Engineer: What are the target and the starting design, and how do they sit together?

The target is a phage protein: MNLTLNDKRVLRLIKVGAENSITGAEISLITKLAERTVQDIISRLITRYGVPIIGVRHGAFRGYFIPANKEELLDGAKAFYNQVQEEQKRLSVLLNADLESYKELLKGADTNV

The starting minibinder is: GLEKIRAGLARLEAALAELERRIDRAENGETDDEGAILRVIARIQQIIADIRSDIEEELRAMQ

Structure prediction before any mutation:
């Protein structure tokens, strides 16, 4: 049993139902914990303790919530999937283009490196 | 340097494909996929943290 007092304080604020989502900033304000600490706690609740928290950055349900039913779980998981997939694609483009290929686009412009 | 980050992206891509697959199965009426979905989400979050750490390490080495 490794759930700390602060872990419990954060977990109590994360409600069932997407309409009851709470942002990291709101949790930080209520608990007086730094936002980074709140993020670490939530990550630990998910990865170590298996608490079914979904975090969504955009849309009507922005924030953290525990899905109330299968529909909320699937909708939240799809939103999470889309967020991560978009970031993976952007990073992949950067890595696959390598530093040399983009320089051809800049030959008509000065590069200050 | 960048090889660790590329390896992390490959793991992320595989985990995203797994997540999509499990969402599809759950939408098709598979009743026991909910825990697996949450576990894959947690794994993806760990992979992202690892990639972020690797990127920060590379940036620090360049400074």
């Amino acid at each position: 049993m490794n759930l700390t007092l602060n872990d419990k304080r954060v977990l109590r604020l994360i409600k069932v139902g997407a309409e009851n989502s709470i942002t990291g900033a709101e949790i930080s304000l209520i608990t007086k914990l730094a936002e980074r600490t709140v993020q670490d706690i939530i990550s630990r609740l998910i990865t170590r303790y298996g608490v079914p928290i979904i975090g969504v950055r955009h849309g009507a349900f922005r924030g953290y919530f525990i899905p109330a039913n299968k529909e909320e779980l699937l909708d939240g998981a799809k939103a999470f999937y889309n967020q991560v997939q978009e970031e993976q694609k952007r990073l992949s483009v950067l890595l696959n283009a390598d530093l040399e290929s983009y320089k051809e686009l800049l030959k008509g412009a000065d590069t200050n490196v | 340097g960048l090889e660790k980050i590329r390896a992390g992206l490959a793991r992320l891509e595989a985990a995203l494909a797994e997540l999509e697959r499990r969402i599809d199965r759950a939408e098709n009426g598979e009743t026991d996929d909910e825990g697996a979905i949450l576990r894959v989400i947690a794994r993806i979050q760990q992979i992202i943290a690892d990639i972020r750490s690797d990127i920060e390490e590379e940036l620090r080495a360049m400074q």

Analyst: All structures and outcomes here are computed from predicted interfaces, not measured. The binder lays two helices against the target. Helix 1 runs along the target's helical stretch from Leu95 to Leu74, mostly through hydrophobic side chains, while binder Glu20 hydrogen-bonds to target Tyr81 and binder Glu27 forms a salt bridge with target Lys78. Helix 2 runs back alongside it, covering target Leu73, Phe80 and Val84 and reaching across to Ile46, Thr47 and Pro52. This design is our first reference, the running best against which each variant is judged.

Engineer: What does the swap Glu34Tyr do in binder helix 2?

Analyst: It is predicted to be neutral, so the reference stays. Glutamate rests against target Lys70 and Leu73, and tyrosine keeps both while adding Leu74. A salt bridge also appears between binder Glu56 and target Arg36, but the added contacts bring no clear advantage.

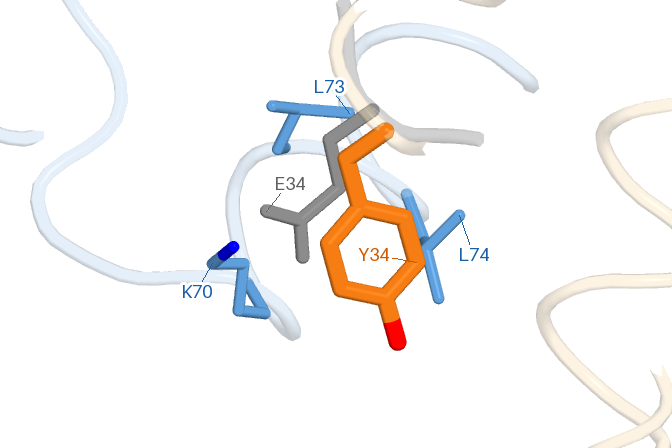
Glu34Tyr beside target Lys70, Leu73 and Leu74, with the old side chain gray, the new one orange and target residues blue. These views use one predicted model apiece and draw its polar contacts as dashes; only those that persist from model to model count as bonds in the text.

Engineer: And Ala42Arg, further along that helix?

Analyst: It comes out level and is not kept. Alanine touches target Ile46 and Thr47. Arginine also reaches target Gly50 and hydrogen-bonds to the target backbone at Ile46, Thr47 and Arg48, while binder Ile44 loses target Val84. The cost of immobilizing a flexible side chain may offset those bonds.

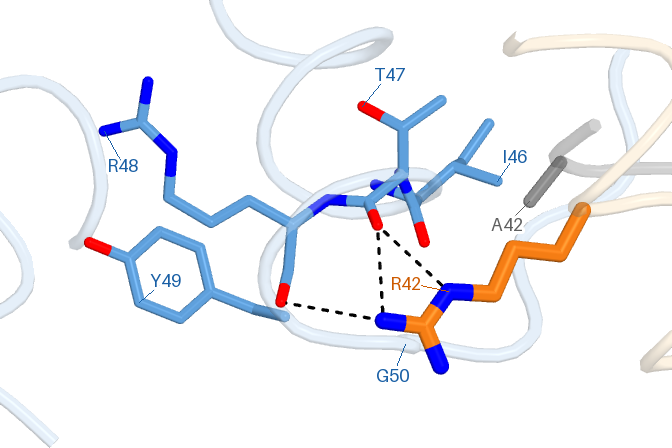
Ala42Arg with the target stretch from Ile46 to Gly50.

Engineer: What about Ile23Gln in helix 1?

Analyst: That is predicted to destabilize the complex. Isoleucine lies against target Ala77 and Lys78, whereas the glutamine variant cannot be placed reliably on the target. A polar amide is plausibly a poor substitute for hydrocarbon here, so Ile23 stays.

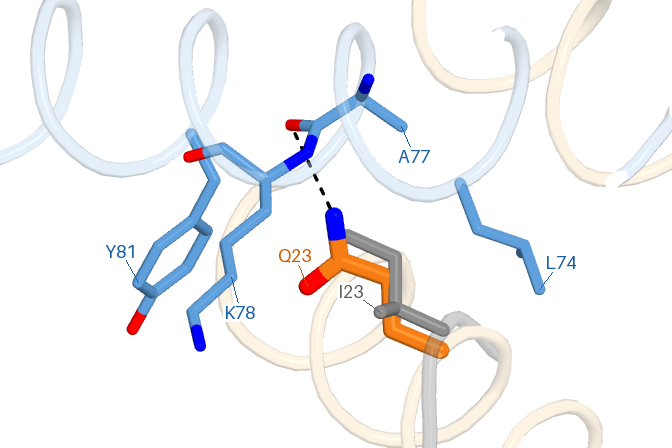
Ile23Gln among target Leu74, Ala77, Lys78 and Tyr81.

Engineer: How does Leu9Phe fare, earlier in the same helix?

Analyst: It comes out behind in the prediction. Leucine nestles against target Leu91 and Leu95, and with phenylalanine the binding arrangement becomes uncertain. Both are hydrophobic, so the larger, flatter ring may simply fit poorly, though there are no dependable new contacts to confirm that.

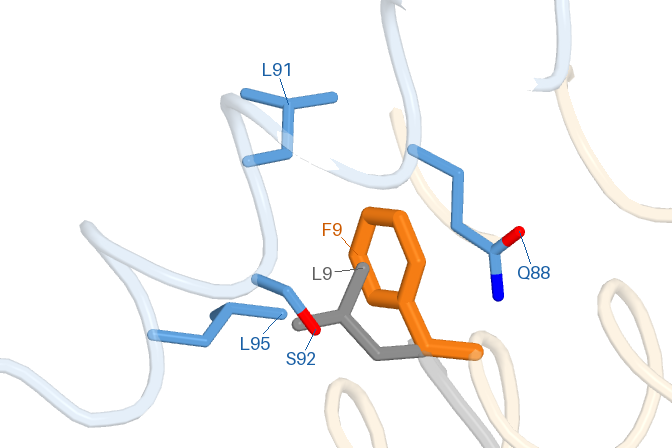
Leu9Phe with target Gln88, Leu91, Ser92 and Leu95.

Engineer: What happens with Ile48Leu in helix 2?

Analyst: The prediction is essentially unchanged, and so is the reference. Either side chain contacts target Val84. These residues share their size and nonpolar character, and moving the branch point seems to matter little here.

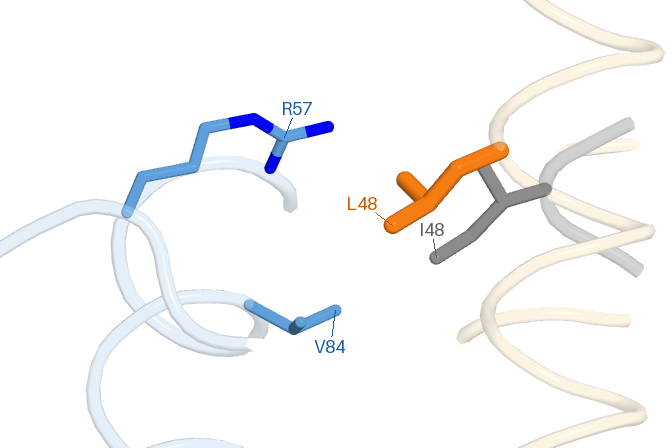
Ile48Leu shown with target Arg57 and Val84.

Engineer: And Arg6Lys, near the start of helix 1?

Analyst: This swap is predicted to be neutral and is not carried forward. Arginine donates a hydrogen bond to the backbone of target Leu95. Lysine keeps the positive charge but makes no lasting contact, which suggests that the bond contributes little.

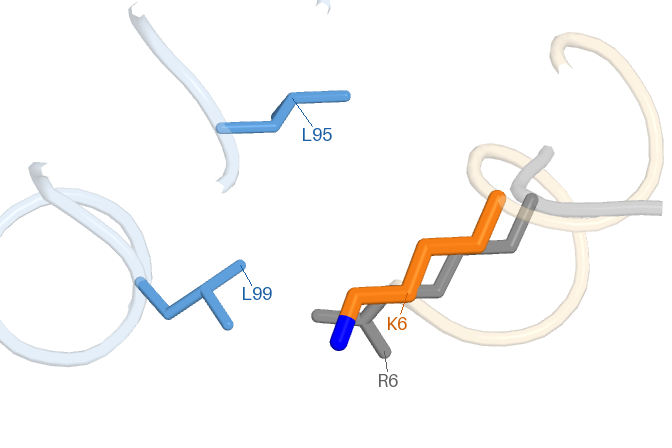
Arg6Lys with target Leu95 and Leu99.

Engineer: Next door, what does Ile5Trp do?

Analyst: It finishes about even with the reference, so isoleucine remains. Tryptophan leans on target Leu95 just as isoleucine does. This end of the helix apparently has room for a large ring, but the ring finds no new partner.

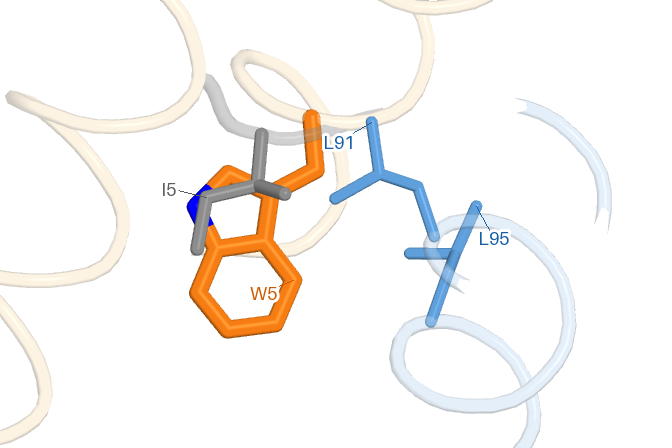
Ile5Trp alongside target Leu91 and Leu95.

Engineer: What about Ala26Trp, at the other end of helix 1?

Analyst: It is predicted to be deleterious. Alanine touches only target Leu74, while tryptophan spreads over Lys70, Leu73 and Leu74, and binder Ile23 and Glu27 gain packing too. The contacts do not explain the loss, though accommodating the bulky ring might introduce strain.

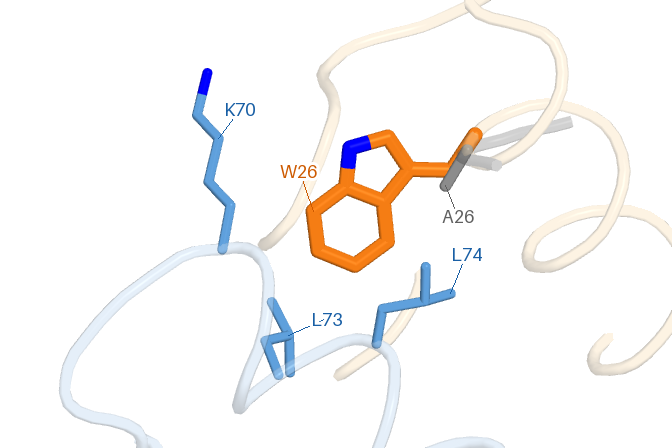
Ala26Trp next to target Lys70, Leu73 and Leu74.

Engineer: How does Leu16Phe do in the middle of that helix?

Analyst: It falls far behind in the prediction. Leucine sits among target Tyr81, Val84, Gln85 and Gln88, at the center of the interface. The phenylalanine variant has no trustworthy placement, which suggests that this closely surrounded site suits leucine's shape much better than a rigid ring.

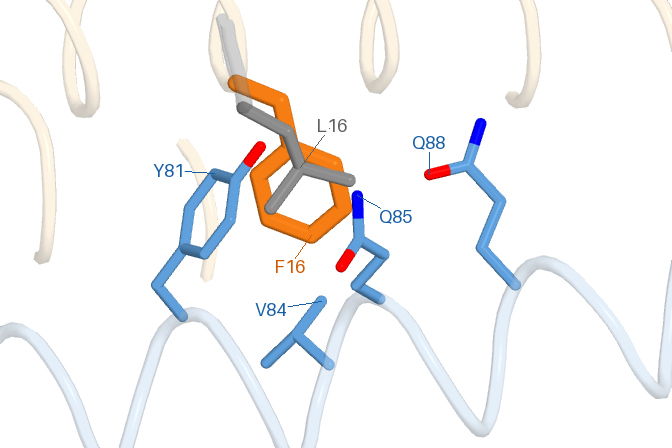
Leu16Phe among target Tyr81, Val84, Gln85 and Gln88.

Engineer: What does Ala26Gly do?

Analyst: It makes no appreciable predicted difference, so the starting design is still the reference. Removing the methyl group nearly abolishes contact with target Leu74. Elsewhere, binder Arg52 and Glu56 gain salt bridges to target Asp40 and Arg36, respectively. Either alanine contributes little or those gains compensate.

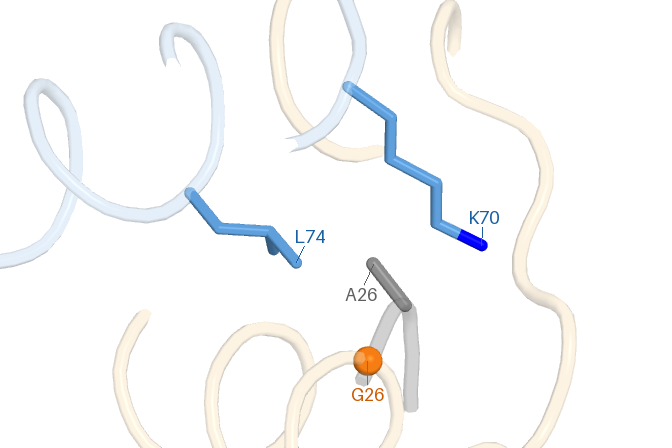
Ala26Gly with target Lys70 and Leu74.

Engineer: And Ile48Arg in helix 2?

Analyst: It is predicted to stabilize the complex greatly, and this variant becomes the reference. Arginine preserves isoleucine's contact with target Val84 and adds a salt bridge to target Glu87. Since leucine changes little here, the likely advantage is a charged tip on a stem that can still pack. Other shifts may contribute, including a new hydrogen bond from binder Arg6 to target Asn96, although binder Ala42 loses touch with target Thr47.

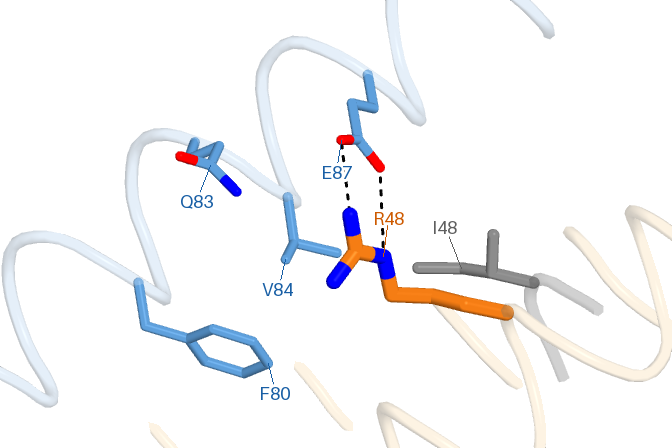
Ile48Arg with target Phe80, Gln83, Val84 and Glu87.

Engineer: With Arg48 in the binder, what does Ala42Met do?

Analyst: The prediction is strongly deleterious, and alanine stays. Methionine retains alanine's contact with target Ile46 and adds Gly50, which does not account for the drop. Size alone is an unconvincing explanation, because arginine is tolerated here, albeit in the starting design and with hydrogen bonds that methionine's side chain cannot donate.

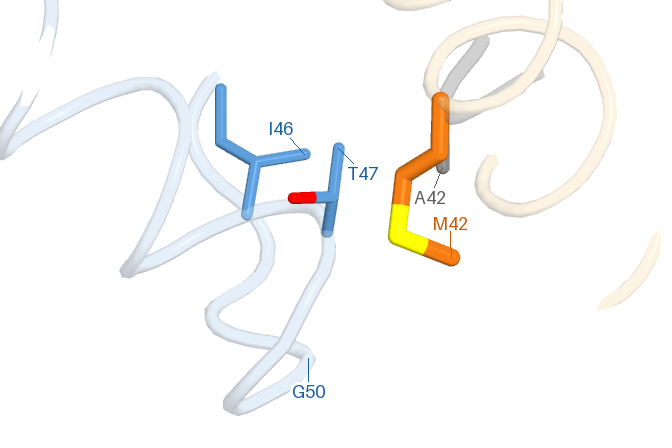
Ala42Met beside target Ile46, Thr47 and Gly50.

Engineer: How does Leu16Phe fare on this reference?

Analyst: It is again predicted to destabilize the complex severely. This time the ring can be placed, keeping leucine's contacts with target Tyr81, Val84 and Gln85 and adding Gln88, while binder Arg6 loses its bond to target Asn96. The ring may disturb how helix 1 settles. A large loss in both backgrounds argues for keeping leucine.

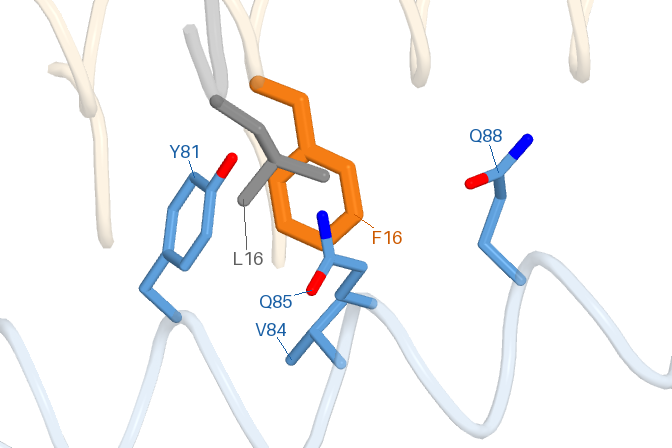
Leu16Phe with target Tyr81, Val84, Gln85 and Gln88 around it.

Engineer: What about Gln45Trp in helix 2?

Analyst: That comes out ahead in the prediction and joins Arg48 in the new reference. Glutamine contacts target Ile46 and Phe80. Tryptophan holds both and extends to target Ile42, Ser43 and Tyr64. Its broad ring probably covers this largely hydrophobic, partly aromatic patch better than a small polar amide can.

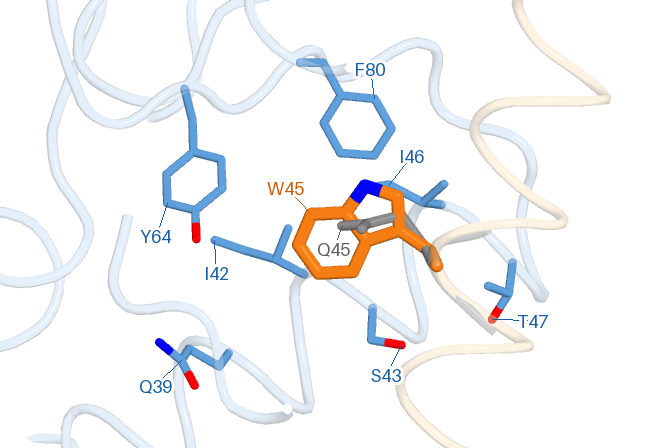
Gln45Trp amid target Ile42, Ser43, Ile46, Tyr64 and Phe80.

Engineer: And Ala26Leu, back in helix 1?

Analyst: It is predicted to be beneficial and is carried into the reference. Leucine keeps alanine's contact with target Leu74 and adds packing against Lys70, which also hydrogen-bonds to the binder backbone here. Binder Glu27 now touches target Leu74, and binder Arg52 pairs with target Asp40. With glycine neutral and tryptophan behind, a medium aliphatic side chain may fill the space without crowding it, although those swaps belong to an earlier reference.

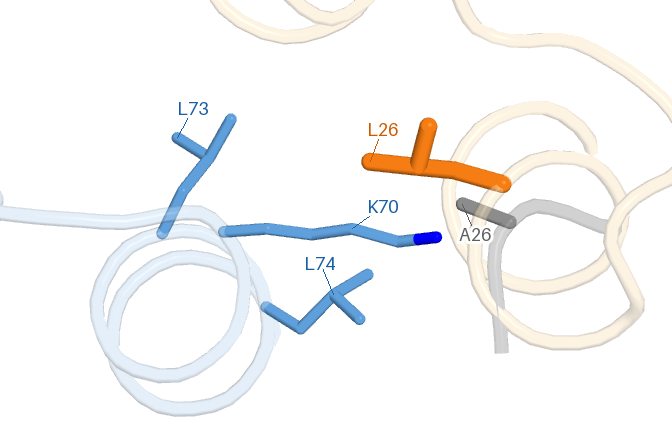
Ala26Leu alongside target Lys70, Leu73 and Leu74.

Engineer: What does Leu2Ser do at the binder's N-terminal end?

Analyst: It comes out neutral, leaving the reference as it is. Leucine only grazes target Leu95, and serine has no persistent partner, so this position appears peripheral to the interface.

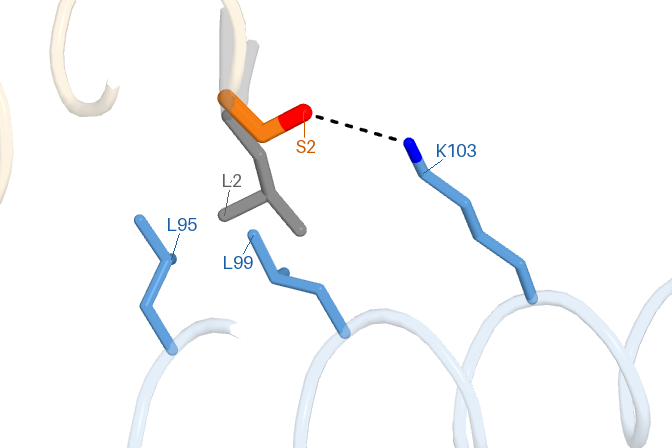
Leu2Ser with target Leu95, Leu99 and Lys103.

Engineer: Which design is best overall?

Analyst: The one carrying Ala26Leu + Gln45Trp + Ile48Arg. It comes out far ahead of the start in the prediction, and its interface is modelled with confidence.

Its sequence is: GLEKIRAGLARLEAALAELERRIDRLENGETDDEGAILRVIARIWQIRADIRSDIEEELRAMQ

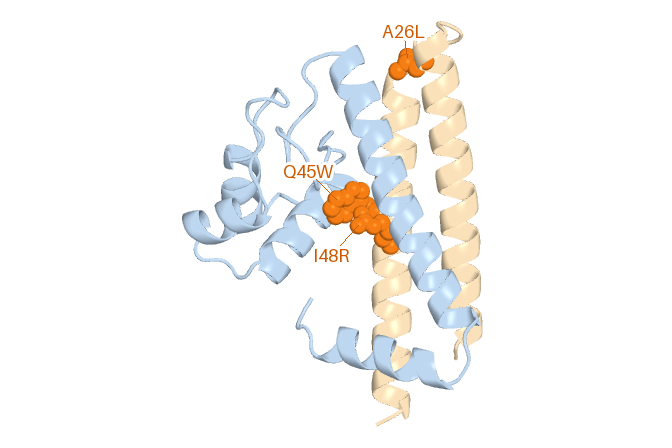
The whole final complex, with the target pale blue, the binder pale orange and the side chains from Ala26Leu + Gln45Trp + Ile48Arg as orange spheres.

Engineer: So what does this target want from a binder?

Analyst: The predictions favor a well-fitted hydrophobic strip along the target helix from Lys70 to Leu95. On binder helix 1, that means leucine at positions 9 and 16, isoleucine at 23 and a medium aliphatic side chain such as leucine at 26. On helix 2, they favor a large aromatic at 45, against the target patch around Ile46, Tyr64 and Phe80, and arginine at 48, which touches target Val84 while pairing with Glu87. Binder Leu19, Leu38, Ile41 and Ile44 also line the interface, though no variant probes them.

The swaps to avoid are phenylalanine at binder position 9 and especially 16, glutamine at 23, tryptophan at 26 and methionine at 42. Positions 2, 5, 6 and 34 tolerate the swaps considered without benefiting. Extra contacts alone are a poor guide, since they also appear in variants that stay level or fall behind. The predicted gains come where a side chain keeps the existing packing and adds a shape or charge that suits the neighboring target surface.